Designing an antibody against a Hahella thioredoxin-family protein

The target is a Hahella protein of the thiol-disulfide isomerase and thioredoxin family, or possibly one domain of it: MRTFKLYGTLGCHLCDLAEEVINDVLEANPDALNFITLAKVDISDSDDLMTAYAERIPVLACAETQAELAWPFDHQAFVNFLNQNLR

The starting binder is an antibody Fv: VH: QVQLQQSGAELVRPGTSVKMSCKAAGYSSTKYDIGWIKQRPGHGLEWIGDIDPEDGEINYNEKFKVKATLTADTSSVTAYMQLSSLTSEDSAIYYCTRTYKNNLHYWGQGTLVTVSA VL: DIVMTQSPSSLAMSVGQKVTLSCKSSQSLYDSRRQRRNLAWYQQKPGQSPKMLVYFAFLLFSGVPDRFIGSGSGTDFTLTISSVQAEDLADYFCQQSLQLPPTFGAGTKLELK

Binder residues carry the label HC (heavy chain) or LC (light chain), and numbering runs sequentially along each chain. Structures and outcomes alike come from computer modelling, so nothing here is an experimental measurement.

The site centres on a helical stretch of the target bearing the acidic E20, D24 and E27, together with a loop from W71 to D74 and the helical H75 and Q76 after it. At the start, the heavy chain reaches D24 and E27, mainly through CDR-H3. The arginine-rich CDR-L1 spans E20, D24 and the loop, while CDR-L2 lies against V25, A28 and H75.

1. What does HC H105Q, in CDR-H3, do? Prediction: computed binding goes up. The histidine only rests against target E27, whereas glutamine keeps that contact and adds a hydrogen bond. Its flexible amide is probably a better-placed donor for the carboxylate, enough to offset losses elsewhere, including the salt bridge from LC R34 to target E20. This design becomes the running best.

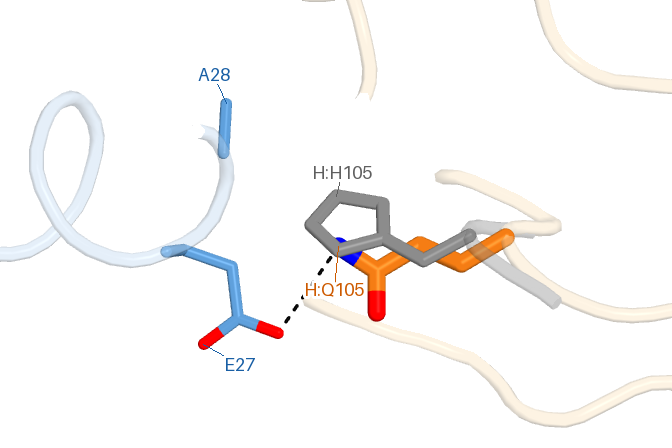
HC H105Q beside target E27 and A28, with the old side chain in gray, the new one in orange and target residues in blue. Here and below, any dashes link polar atoms that lie close in one sampled model; the text goes by what most predictions agree on, which may be fewer bonds.

2. How does LC R37L, in CDR-L1, fare? Prediction: it strongly destabilizes the complex and is dropped. In the running best, the arginine only grazes target D74 and Q76, yet with leucine the binder cannot be placed reliably. Positive charge near D74 may matter, but such faint contacts do not explain so large an effect.

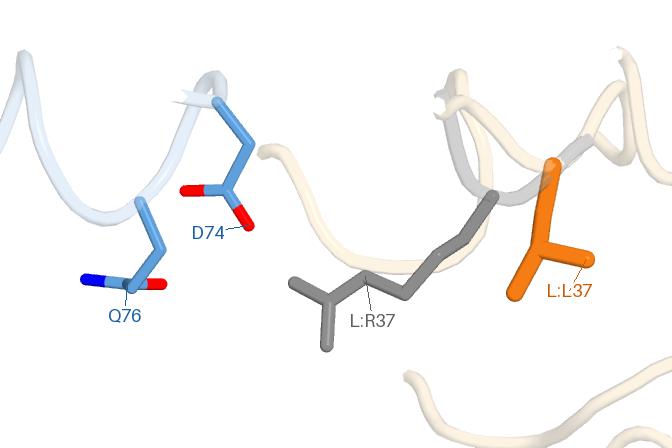
LC R37L with target D74 and Q76.

3. What follows from LC F58L and LC S62L, both in CDR-L2? Prediction: computed binding goes down, and neither is kept. The phenylalanine lies against target H75, Q76 and V79, while its replacement finds no lasting contact. LC position 62 only brushes the target before and after. Losing the broad aromatic ring is the likelier cause, though the substitutions are not tested separately.

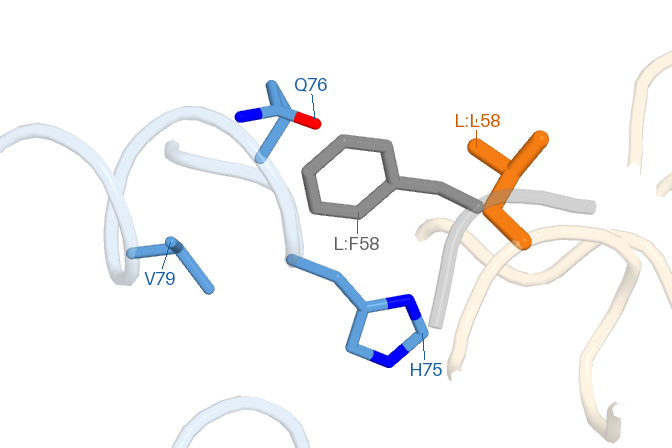
LC F58L with target H75, Q76 and V79.

4. What if LC F58L comes with LC R36L, in CDR-L1? Prediction: the pair destabilizes the complex, so the running best stands. LC L36 touches target H75 but cannot replace the arginine's salt bridges to E20 and D24, and LC L58 again disengages. The binder shifts: LC R33 and LC R34 take over those acids, while LC Q35 leaves target W71, P72 and F73. Restoring charge pairs apparently does not make up for the lost packing.

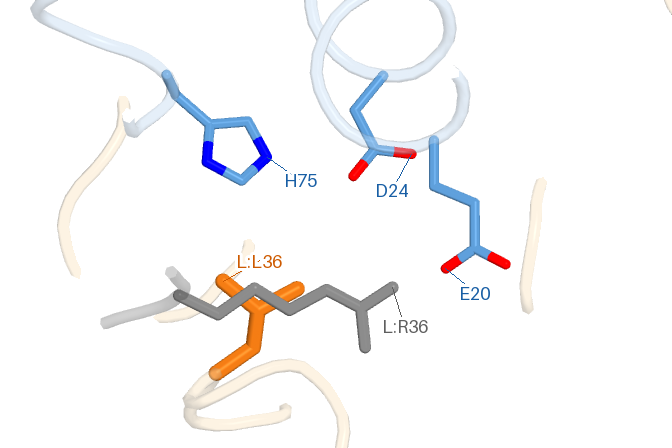
LC R36L with target E20, D24 and H75.

5. What comes of HC S29F in CDR-H1 plus LC R33H in CDR-L1? Prediction: together they stabilize the complex, and both join the running best. The histidine keeps the arginine's hydrogen bond and packing with target H13 and also settles against L17. LC R34 regains its salt bridge to target E20. HC position 29 makes no stable target contact in either form, but an indirect contribution remains possible.

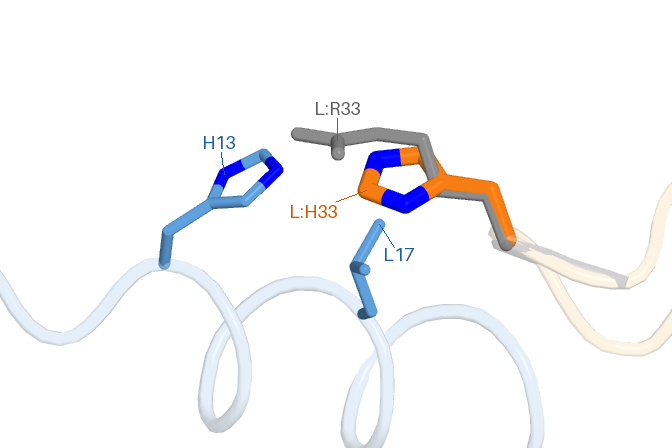
LC R33H with target H13 and L17.

6. How does CDR-L2 respond to LC F58R and LC L59T? Prediction: computed binding falls, and the pair is set aside. The arginine forms a salt bridge with target D74 but gives up H75 and V79. The threonine bonds to the backbone of target Q76 but leaves V25. LC Y55 also loses its hydrogen bonds to the target backbone. Polar contacts seem a poor exchange for nonpolar cover over these valines.

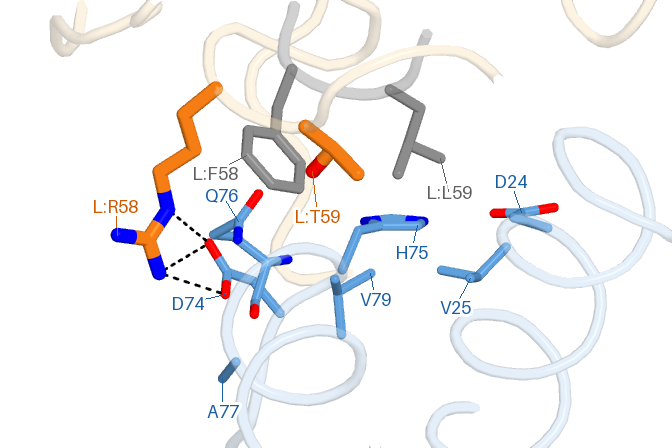
LC F58R and LC L59T with target D24, V25, D74, H75, Q76 and V79.

7. What is the effect of HC K101H in CDR-H3 with LC Y55L in the framework? Prediction: computed binding is about the same, and the running best stays. Histidine loses the lysine's salt bridge to target D24. Leucine still touches target A28 but lacks the tyrosine's hydrogen bonds to the D24 and A28 backbone. New contacts from LC L59 and LC S62 to target A28 may compensate.

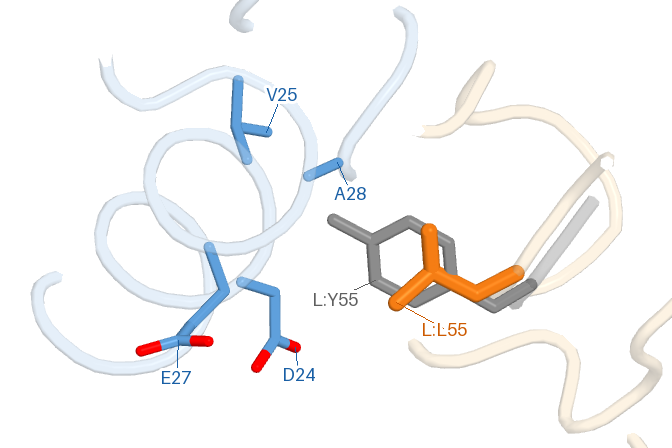
LC Y55L with target D24, V25, E27 and A28.

8. What about LC R34Y in CDR-L1 with LC F61T in CDR-L2? Prediction: computed binding drops sharply, so both are discarded. Tyrosine lies against target L17 and E20 but cannot supply the arginine's salt bridge to E20. The small threonine hardly reaches target A28, where phenylalanine made contact. Lost charge, lost bulk or both could be responsible.

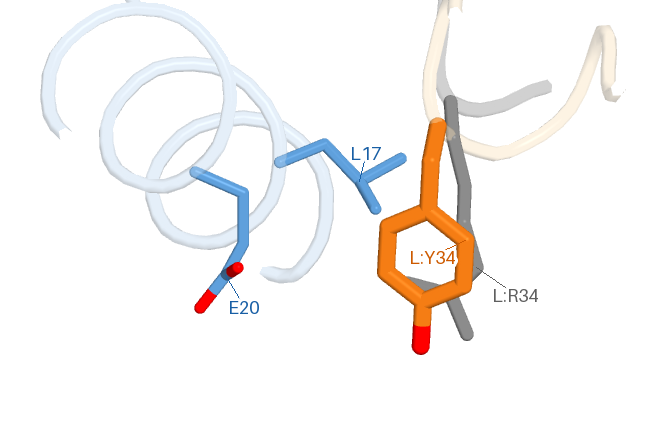
LC R34Y with target L17 and E20.

9. Where do HC Y100R in CDR-H3 and LC Q35I in CDR-L1 lead? Prediction: the complex is greatly destabilized, and neither is retained. In the running best, the tyrosine hydrogen bonds to target D24 and lies across D24 and E27, while the glutamine lines the target loop from W71 to D74. The new design has no dependable modelled arrangement, so its contacts cannot tell us which substitution matters more.

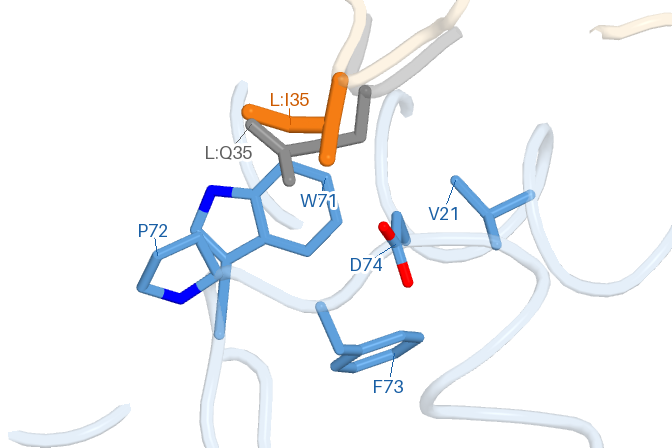
LC Q35I with target V21, W71, P72, F73 and D74.

10. What does the framework substitution LC Y55N do alone? Prediction: computed binding hardly moves, and the running best is unchanged. Asparagine gives up the tyrosine's contacts with target D24 and A28. Meanwhile LC L59 and LC S62 engage target A28, and LC L60 makes a backbone hydrogen bond with target N29. CDR-L2 seems able to fill in for the missing ring.

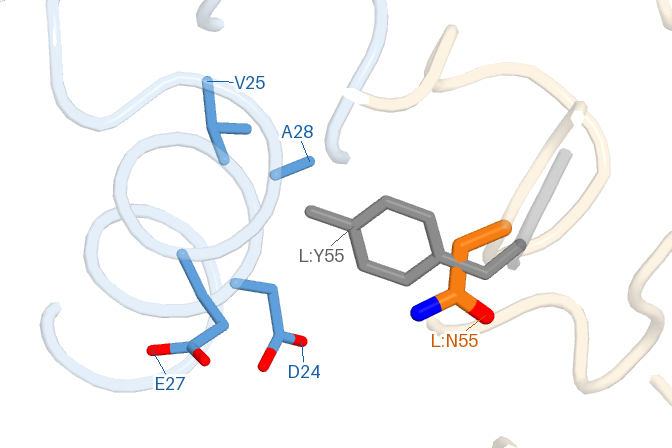
LC Y55N with target D24, V25, E27 and A28.

11. How do HC Y32K in CDR-H1 and LC Q35R in CDR-L1 perform? Prediction: they markedly destabilize the complex and are not kept. Lysine trades the tyrosine's hydrogen bond and packing with target E27 for a salt bridge, and HC Q105 loses its bond to that acid. The new arginine misses target F73, and LC R37 loses a salt bridge to target D74. Extra positive charge, it appears, is not automatically useful on an acidic surface.

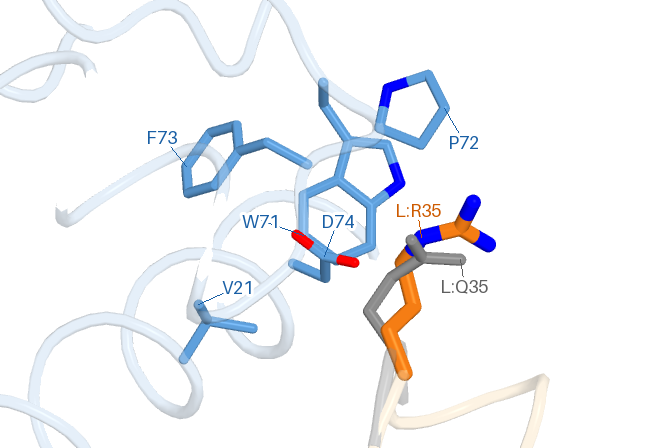
LC Q35R with target V21, W71, P72, F73 and D74.

12. What happens with LC H33T, in CDR-L1? Prediction: stability is essentially unchanged, and histidine stays. Threonine loses the hydrogen bond and packing with target H13 and only skims L17 and W71. This suggests that the H13 contact contributes little.

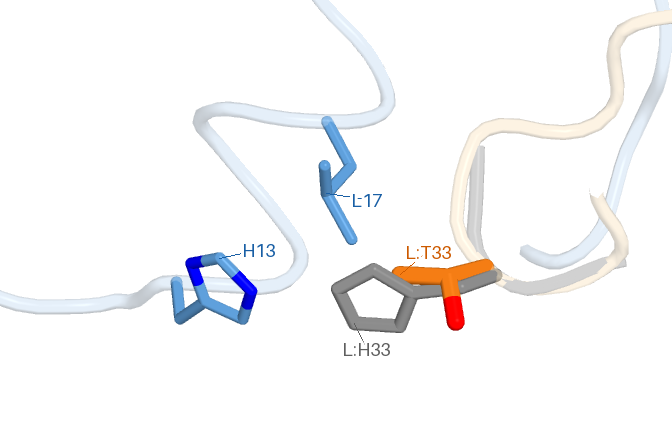
LC H33T with target H13 and L17.

13. And LC H33E, an acid at the same position? Prediction: computed binding holds level, leaving the running best in place. Glutamate hydrogen bonds to target H13 and touches L17, much as histidine does. The negative charge is probably tolerated because this position faces those residues instead of the target's acids.

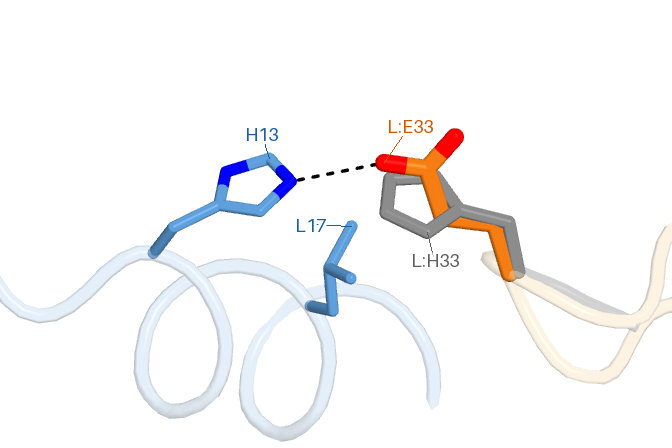
LC H33E with target H13 and L17.

14. What does HC Y100V, in CDR-H3, do alone? Prediction: computed binding goes down steeply, and tyrosine is retained. Valine cannot hydrogen bond to target D24 through its side chain and scarcely reaches E27. HC Y32 and HC R98 lose their hold on target E27 too, so the tyrosine likely both grips the helix and keeps its neighbours in position.

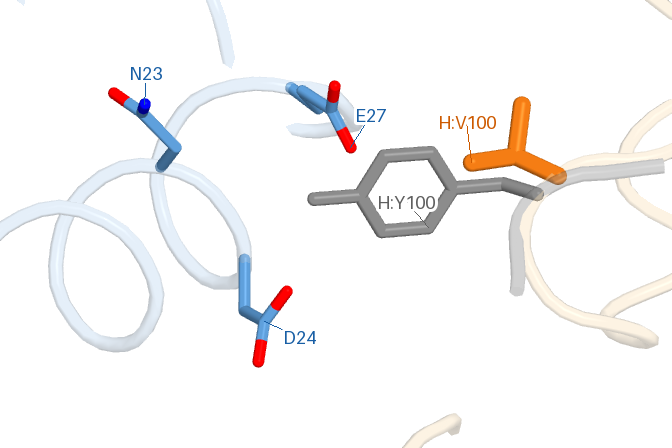
HC Y100V with target N23, D24 and E27.

15. How does HC K101R combine with LC H33I? Prediction: there is no appreciable change in stability, and neither is adopted. Arginine keeps the positive charge in CDR-H3, but the lysine's salt bridge to target D24 fades to glancing contact with E20 and D24. Isoleucine keeps target L17 and lets go of H13. Both positions again look permissive.

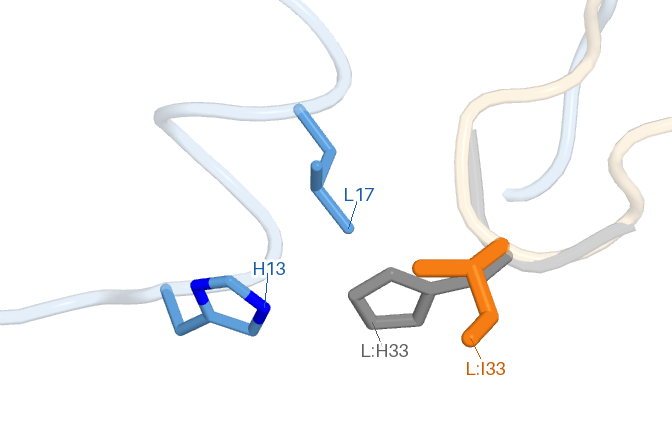
LC H33I with target H13 and L17.

16. What results from LC Q35L in CDR-L1 with LC Y55V in the framework? Prediction: computed binding rises, and this design becomes the running best. Leucine covers the same target residues as glutamine, W71 through D74, and its nonpolar side chain may better suit their aromatic and proline rings. Valine sheds the tyrosine's hydrogen bonds, while LC L59 and LC S62 engage target A28 and HC K101 gains a salt bridge to target E20. Other replacements of LC Y55 leave computed binding level, which points toward the leucine without isolating it.

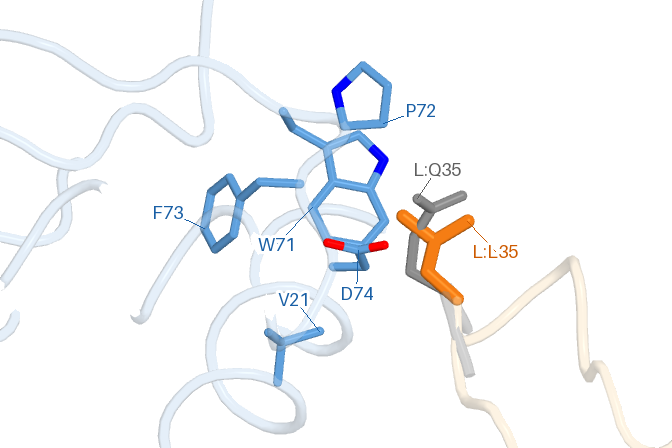
LC Q35L with target V21, W71, P72, F73 and D74.

17. What do LC R34N and LC R37S do to CDR-L1? Prediction: the complex is strongly destabilized, and the running best is kept. Asparagine reduces the salt bridge with target E20 to a hydrogen bond, while LC position 37 has no persistent contact before or after. LC H33 also leaves target L17, and LC F56 leaves target H75. Removing positive charge may weaken attraction to the acidic site or alter the loop's shape.

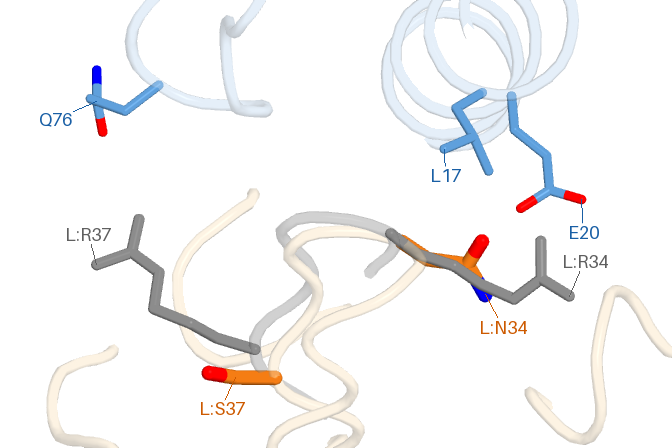
LC R34N and LC R37S with target L17, E20 and Q76.

The best design overall is design 16, which carries HC S29F, HC H105Q, LC R33H, LC Q35L and LC Y55V. Its computed binding is far above that of the start, and its interface is modelled with confidence.

Its sequence is: VH: QVQLQQSGAELVRPGTSVKMSCKAAGYSFTKYDIGWIKQRPGHGLEWIGDIDPEDGEINYNEKFKVKATLTADTSSVTAYMQLSSLTSEDSAIYYCTRTYKNNLQYWGQGTLVTVSA VL: DIVMTQSPSSLAMSVGQKVTLSCKSSQSLYDSHRLRRNLAWYQQKPGQSPKMLVVFAFLLFSGVPDRFIGSGSGTDFTLTISSVQAEDLADYFCQQSLQLPPTFGAGTKLELK

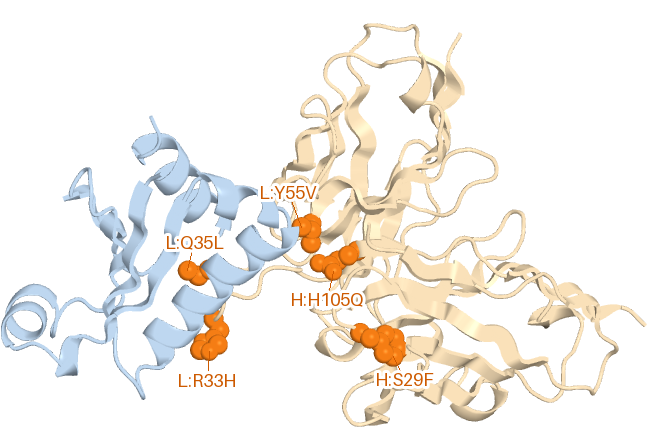
The whole final complex, with the target in pale blue, the binder in pale orange and side chains that differ from the start as orange spheres.

For this target, the predictions favor well-placed partners for the helix's acids. Around target D24 and E27, that means tyrosine at HC 100, supported by HC Y32, HC R98 and a hydrogen-bonding glutamine at HC 105. Around target E20 and D24, it means arginines at LC 34 and LC 36. Arginine is also favored at LC 37, although its direct contacts do not show why.

Beside the acids, the predictions favor nonpolar packing: leucine at LC 35 against the target's W71 to D74 loop, phenylalanine at LC 58 against H75 and Q76, and LC L59 and LC F61 around V25 and A28. These preferences, like those at HC 32, LC 34 and LC 36, rest on paired substitutions and are less certain. LC 33, LC 55 and HC 101 leave room for variation.

The changes to avoid, by these predictions, are replacing HC Y100, stripping the arginines from LC 34, 36 or 37, and making the CDR-L2 packing residues smaller or more polar. A new salt bridge that costs an aromatic contact is also expected to be a poor trade.